# Nanobody substitutions against a streptococcal deoxyribonuclease

The target is a deoxyribonuclease from Streptococcus, possibly a single domain of it: MIYRIGLVQNAINIRAQQAAEAEQARQETARLAAEQQQTRIVYVARNGTADVYWYSMENMPSNTRFDRVVSMTEADAIASGKRHTSKE

The starting nanobody, numbered sequentially along its chain: EVQLVESGGGVVQPGGSLRLSCAASGFTFSSSWDAWYRQAAGIERELIASIVNDRPAVYVDSVKGRFTISRDNSENTMYLQMNSLRAEDTGLYYCARMDLKVPKHIYWGQGTLVTVSS

Computed backbone of the complex, before any changes:
């Protein structure tokens, strides 16, 4: 009887620890992603008026007016309503 | 330090040809946007031809079919072949380059003068 109660409590404790560790991992992943957006530079054509942003200028279309490309943080681009291009 | 030096400008009759060169020194960019601009008197500098790495070149309509941009990677030199020249092609021709991996600014040459005159 006592050993069975102790085994159930240990199983409950292990499950609770695994759930806490999973939540902590999710929170750390989200924190790192948010930090990356604050520091990651992205590129926007048409003097910053384009609706999409690029991680790499090498991937932008060949006819891009690169003399009119501006850089900003990814966070600033998202705050301006821009989205990452589907083409890289 | 990056330096661009244009050469090959001169006086040519309408219908003639010239080949401009743009020699780069200092750094060699692993990925670049390379371009030719021209400036006629009283007009803003105009992009006329550009190329990204080894991808197909892009031209403005007024030079398409007459001008060809090219690169010689072994000589770190870019060219503009100009055929069927017209009086309206007269101007100061500049080469430009931007490092696409670390784009801080466009590097410019000093310009080479092309005069198309009969």
């Amino acid at each position: 009887m006592i050993y069975r109660i102790g085994l159930v409590q240990n199983a409950i404790n292990i499950r609770a620890q695994q759930a806490a560790e999973a939540e902590q991992a999710r929170q750390e992943t989200a924190r790192l992603a948010a930090e990356q957006q604050q520091t990651r530079i992205v590129y926007v054509a048409r003097n910053g008026t384009a609706d999409v942003y690029w991680y790499s200028m090498e991937n932008m279309p060949s006819n891009t007016r690169f003399d009119r490309v501006v850089s900003m943080t990814e966070a600033d681009a998202i705050a301006s309503g821009k989205r990452h291009t589907s083409k890289e | 330090e990056v330096q661009l030096v244009e050469s090959g400008g001169g006086v040519v009759q309408p219908g003639g040809s010239l080949r401009l060169s743009c020699a780069a020194s200092g750094f060699t960019f692993s990925s670049s946007w390379d371009a030719w601009y021209r400036q006629a008197a009283g007009i803003e500098r105009e992009l006329i031809a550009s190329i990204v790495n080894d991808r197909p070149a892009v031209y403005v309509d007024s030079v398409k079919g007459r001008f060809t941009i090219s690169r010689d990677n072994s000589e770190n030199t870019m060219y503009l072949q100009m055929n069927s020249l017209r009086a309206e092609d007269t101007g100061l021709y500049y080469c430009a380059r931007m490092d696409l991996k670390v784009p801080k600014h466009i590097y410019w040459g000093q310009g080479t003068l092309v005069t198309v005159s009969s």

All structures and binding changes here are predictions of a computational model, not measurements.

## Round 1: W33R/S50R/L100Y

Problem: How does the nanobody respond to W33R/S50R/L100Y, one substitution in each CDR?

Solution: Predicted binding is greatly reduced, so the start remains the parent sequence. Binder Trp33 lies against target Phe66 and Asp67, Leu100 against target Met57, Glu58 and Phe66, and Ser50 grazes target Ser62. The variant has no reliable placement, so disrupted hydrophobic packing is only an inference.

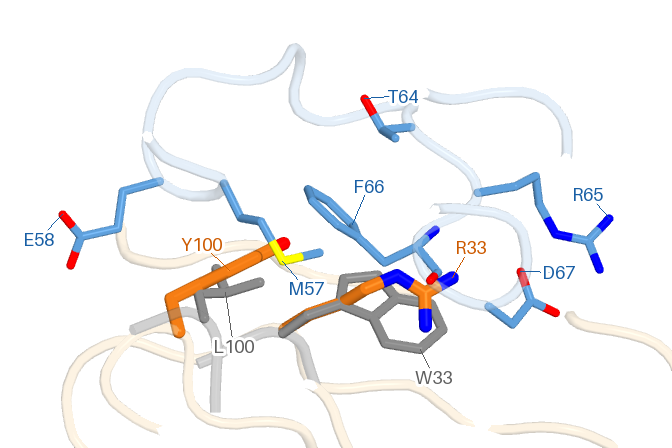
W33R/L100Y overlaid on the parent pose, with old side chains gray, new ones orange, and target residues, including Met57, Phe66 and Asp67, blue. Here and below, any dashes link polar atoms that lie close in one sampled model; a bond that most other predictions lack is treated as absent in the text.

## Round 2: S31E/K101R/K104P/I106V

Problem: What follows from S31E in CDR1 with K101R/K104P/I106V in CDR3?

Solution: The modelled interaction gets stronger, and this becomes the parent sequence. Binder Lys104 has no steady partner, whereas Pro104 rests against target Tyr43, Met57, Val70 and Ser71, taking over from binder Pro103. Val106, like isoleucine, contacts target Asp67.

Glu31 trades a hydrogen bond to target Glu58 for a nearby like charge, and Arg101 loses the salt bridge to that residue. The new packing plausibly outweighs these costs, though this round does not isolate it.

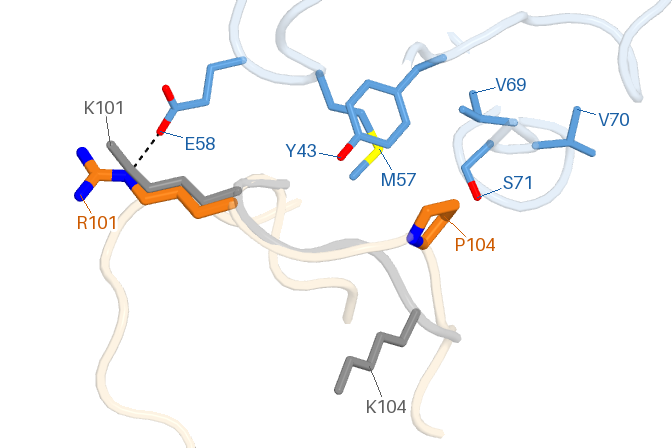
K104P/K101R near target Tyr43, Met57, Glu58 and Val70, with the old binder overlaid on the new pose.

## Round 3: R55T/V58R/P103M

Problem: What do R55T/V58R in CDR2 and P103M in CDR3 do together?

Solution: They are predicted to be severely damaging and are dropped. In the parent, Arg55 hydrogen-bonds to target Ser62 and the backbone of target Glu58 and Met60, Val58 meets target Asn63, and Pro103 is peripheral. Threonine may be too short to replace arginine, but no dependable pose confirms this.

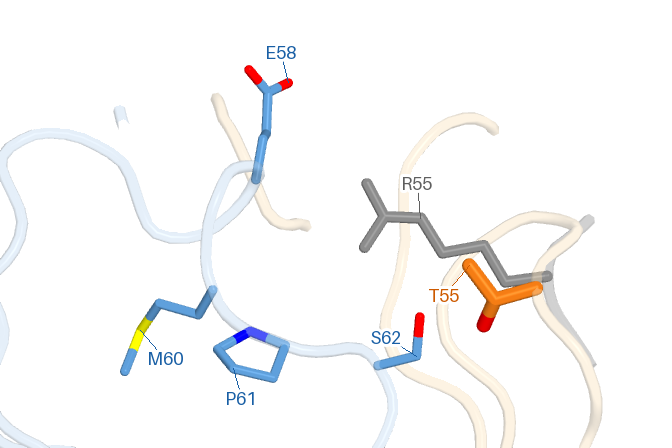
R55T overlaid on the parent pose beside target Glu58, Met60 and Ser62.

## Round 4: V52M/V58N/V106H

Problem: What happens when V52M/V58N/V106H replaces valines in CDR2 and CDR3?

Solution: Predicted binding is reduced, and the parent stays. Met52 adds target Glu58 to valine's contacts with target Ser62 and Phe66, Asn58 gains a hydrogen bond to the target's Ser62 backbone, and His106 still meets target Asp67. However, binder Arg55 loses its bond to Ser62, so the added contacts may come at the expense of a better one.

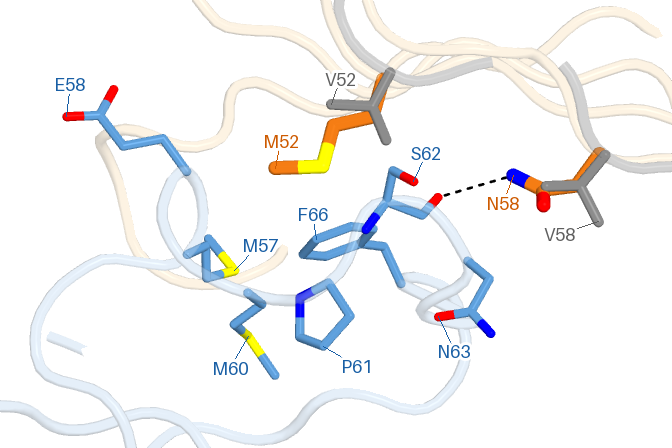
V52M/V58N beside target Glu58, Ser62, Asn63 and Phe66.

## Round 5: V52Y/M98Y/D99L

Problem: How does V52Y in CDR2 fare alongside M98Y/D99L in CDR3?

Solution: The set is predicted to destabilize the complex greatly and is discarded. Binder Val52 and Met98 both lean on target Phe66, while Asp99 only brushes target Met57. Tyrosines might crowd Phe66, although the variant cannot be placed with confidence.

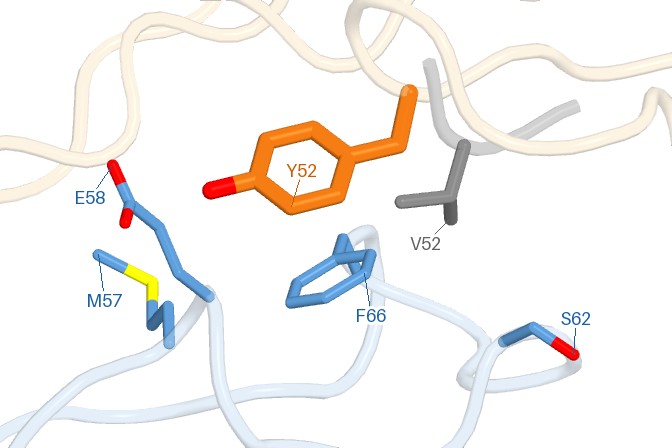
V52Y near target Met57, Glu58, Ser62 and Phe66.

## Round 6: R55N

Problem: What does R55N alone do in CDR2?

Solution: The modelled interaction gets much weaker, so Arg55 stays. Asn55 makes no steady contact, and arginine's hydrogen bonds vanish. The pose shifts, separating binder Glu31, Leu100 and Pro104 from target Glu58, Met57 and Val70, respectively. Asparagine seems too short to reach the target loop.

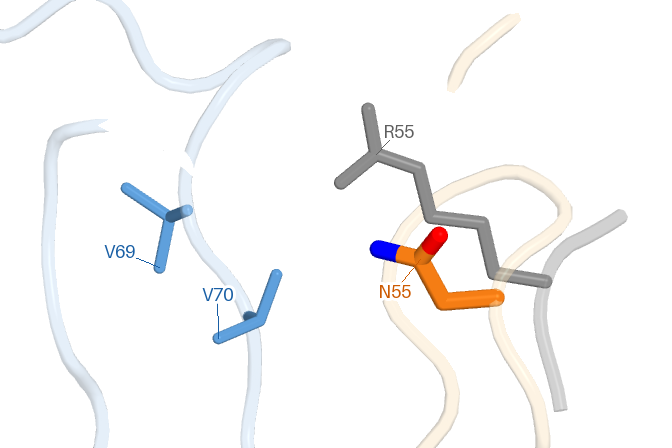
R55N with target Val69 and Val70, the old binder overlaid on the new pose.

## Round 7: M98L

Problem: How does the CDR3 substitution M98L compare with the parent?

Solution: It is predicted to be advantageous and joins the parent sequence. Leu98 keeps methionine's contact with target Phe66 and adds target Met57, although binder Pro104 leaves target Ser71. A branched, less flexible side chain may fit this hydrophobic patch more snugly.

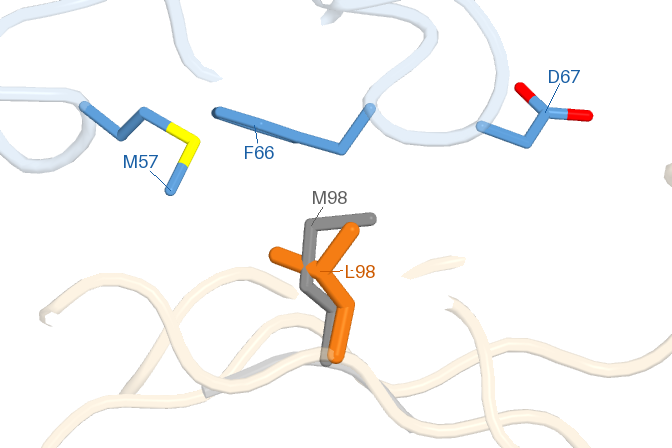
M98L beside target Met57, Phe66 and Asp67.

## Round 8: R55Y/P104V/V106I

Problem: What comes of pairing R55Y in CDR2 with P104V/V106I in CDR3?

Solution: Predicted binding is sharply reduced, and none is kept. Tyr55 touches target Ser62 without arginine's hydrogen bonds. Val104 loses proline's contacts with target Tyr43, Met57, Val69 and Val70, which binder Pro103 only partly replaces, while Ile106 still meets target Asp67. The losses at 55 and 104 could both contribute.

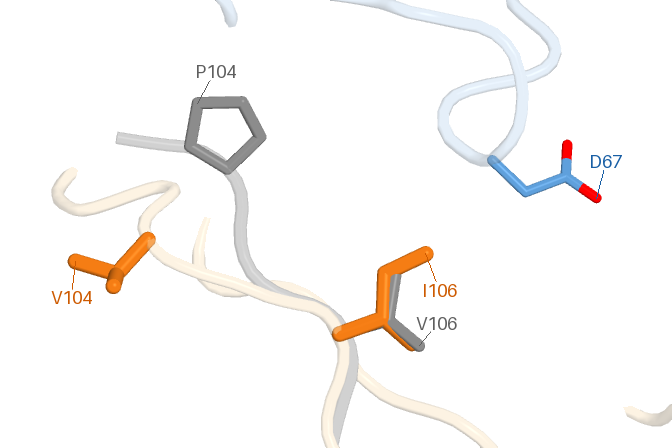
P104V/V106I with target Asp67, the old binder overlaid on the new pose.

## Round 9: L98I

Problem: Does moving a side-chain branch with L98I matter in CDR3?

Solution: The substitution is predicted to be tolerated, with no clear gain, so Leu98 stays. Ile98 holds target Phe66 but exchanges target Met57 for Asp67, and binder Leu100 leaves target Glu58. Either branched hydrophobic residue apparently serves.

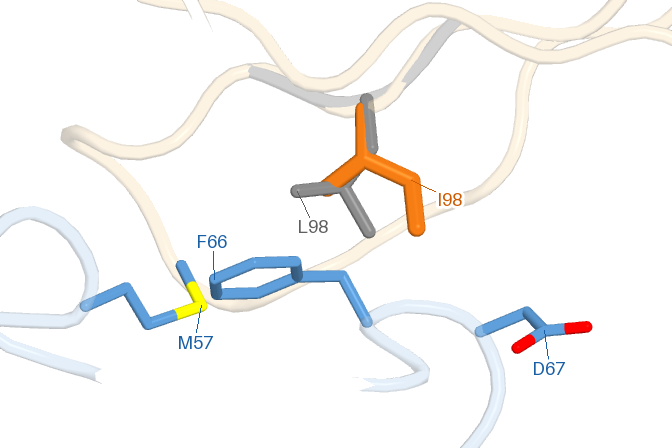
L98I beside target Met57, Phe66 and Asp67.

## Round 10: V58S/L98P/V102Y/P104N

Problem: Where does V58S in CDR2 lead when joined by L98P/V102Y/P104N in CDR3?

Solution: The combination is predicted to be highly damaging and is set aside, with no trustworthy pose. It replaces binder Val58 against target Asn63, Leu98 and Pro104 against hydrophobic target surface, and the peripheral Val102. Lost packing or backbone distortion by Pro98 could be responsible.

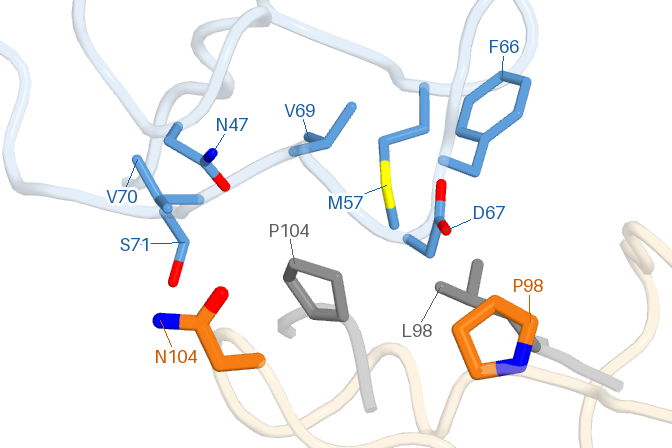
P104N/L98P overlaid on the parent pose near target Met57, Phe66, Val69 and Val70.

## Round 11: R55G/L98P/V102Y

Problem: What if L98P/V102Y comes with R55G in CDR2 instead?

Solution: Again the modelled interaction gets far weaker, leaving the parent in place. Gly55 has no side chain to bond with target Met60 and Ser62, and Pro98 may bend CDR3 away from target Phe66. Without a credible pose, neither effect can be separated from that of Tyr102.

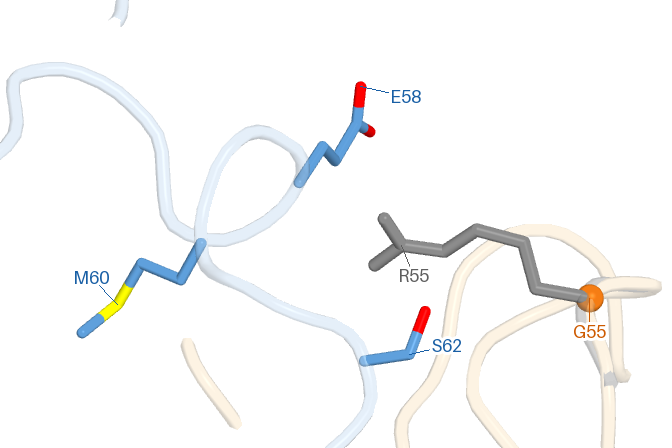
R55G overlaid on the parent pose beside target Glu58, Met60 and Ser62.

## Round 12: R101K

Problem: What does exchanging positive residues through R101K do in CDR3?

Solution: Predicted binding is essentially unchanged, and the parent keeps Arg101. Lysine forms a salt bridge with target Glu58, which arginine only skims. The cost of removing water from the charges may offset their attraction.

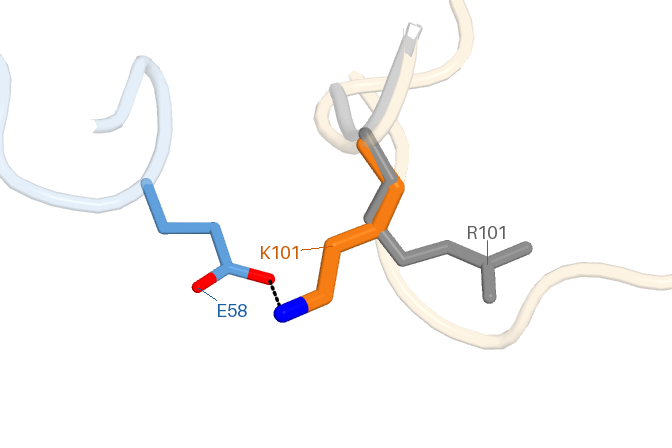
R101K beside target Glu58.

## Round 13: P104N

Problem: How does P104N in CDR3 behave by itself?

Solution: It is predicted to destabilize the complex severely, so Pro104 stays. Asn104 hydrogen-bonds to the backbone of target Val69 and touches target Val70, but abandons target Tyr43 and Met57. A polar bond apparently cannot replace proline's nonpolar packing, or perhaps its stiffening of the loop.

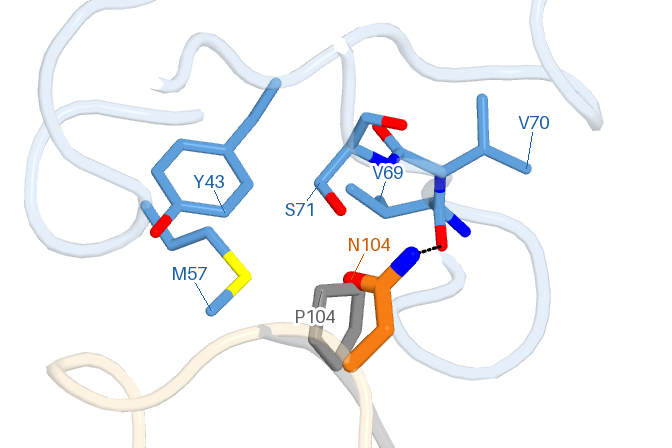
P104N among target Tyr43, Met57, Val69 and Val70.

## Round 14: E31S/L98I/R101K

Problem: What results when E31S in CDR1 accompanies L98I/R101K in CDR3?

Solution: Predicted binding is improved, and all three enter the parent sequence. Ser31 replaces a like charge near target Glu58 with a hydrogen bond, and Lys101 forms a salt bridge to the same residue. Ile98 meets target Phe66 and Asp67, while binder Leu100 and Pro104 release target Glu58 and Val70, respectively.

Since L98I and R101K are each neutral alone, relief of repulsion is the likeliest explanation, though the substitutions may cooperate.

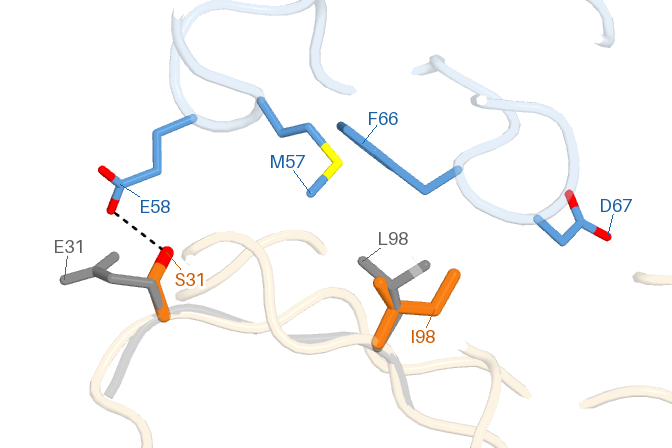
L98I/E31S with target Met57, Glu58, Phe66 and Asp67.

## Round 15: S31K/W33I/V52M/P103L

Problem: How does the parent respond to S31K/W33I/V52M/P103L, spanning all three CDRs?

Solution: The modelled interaction weakens greatly, and the set is dropped. It removes Ser31's hydrogen bond to target Glu58, reshapes binder positions 33 and 52 against target Phe66, and replaces the peripheral Pro103. Losing tryptophan's broad ring may matter, but no convincing pose emerges to show it.

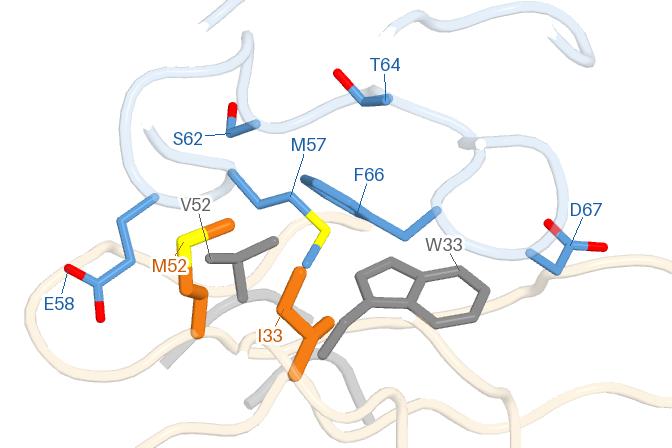
W33I/V52M near target Ser62, Phe66 and Asp67.

## Round 16: R55Q

Problem: What is the effect of R55Q in CDR2?

Solution: It is predicted to be tolerated without clear benefit, so Arg55 remains. Gln55 gives up arginine's hydrogen bonds but rests against target Ser62, as binder Val52 now does, and binder Lys101 loses its salt bridge. Positive charge at 55 thus seems dispensable. Glutamine's extra length may explain its advantage over asparagine, though their parent sequences differ.

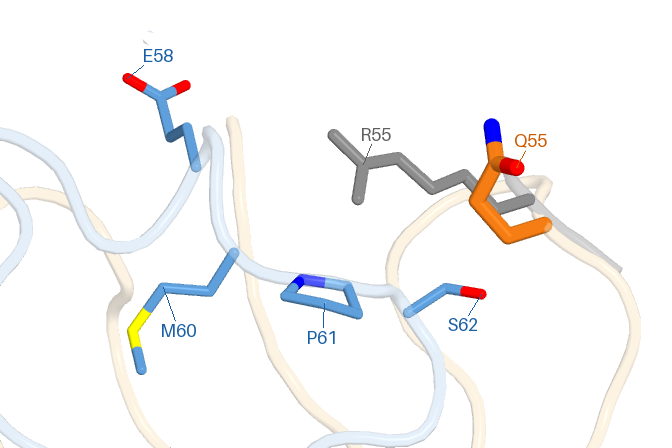
R55Q beside target Glu58, Met60, Pro61 and Ser62.

## Round 17: V52L/I98K/P103M

Problem: What does V52L in CDR2 yield with I98K/P103M in CDR3?

Solution: Predicted binding is greatly reduced, and the parent stands. Leu52 adds contact with target Ser62, and Met103 stays peripheral. Lys98 hydrogen-bonds to the backbone of target Phe66 but brings a charge beside that ring and target Met57, which may be costly. Despite gains elsewhere, binder Trp33 loses target Asp67 and Pro104 loses target Met57, so no single cause is established.

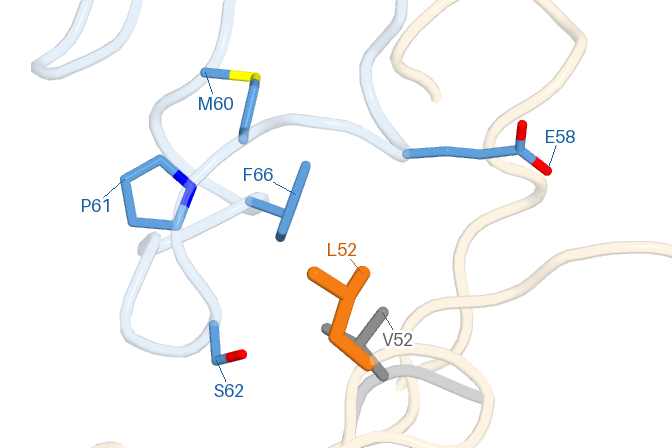
V52L near target Glu58, Ser62 and Phe66.

## The resulting design

The best design comes from round 14. It differs from the start by M98I/K104P/I106V, and its predicted binding is greatly improved.

Its sequence is: EVQLVESGGGVVQPGGSLRLSCAASGFTFSSSWDAWYRQAAGIERELIASIVNDRPAVYVDSVKGRFTISRDNSENTMYLQMNSLRAEDTGLYYCARIDLKVPPHVYWGQGTLVTVSS

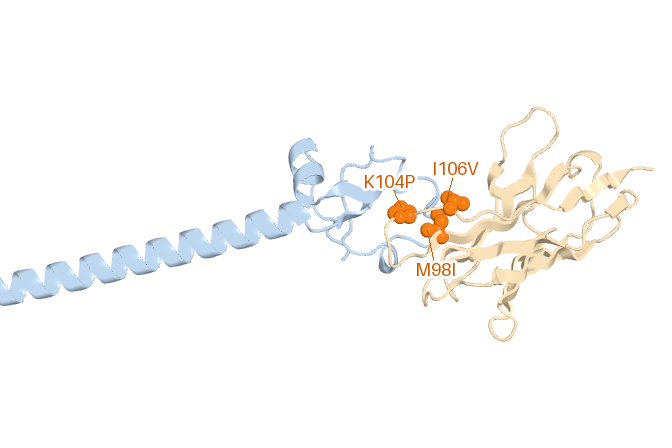
The whole final complex, with the target pale blue, the binder pale orange and side chains that differ from the start as orange spheres.

## What this target asks of a binder

The predictions favor nonpolar cover over target Tyr43, Met57 and Phe66. The clearest evidence supports proline at binder position 104 and leucine or isoleucine at 98. Binder Trp33, Val52 and Leu100 complete the packing around Phe66, although none is varied alone.

At the polar edge, they favor Ser31 near target Glu58, with lysine or arginine at 101. Position 55 suits arginine or glutamine, both long enough to reach target Ser62. Binder Tyr37 and Val106 meet target Asp67.

The predictions disfavor asparagine at 55 or 104. Less directly, they argue against a negative charge at 31, larger residues at 52, and lysine, tyrosine or proline at 98.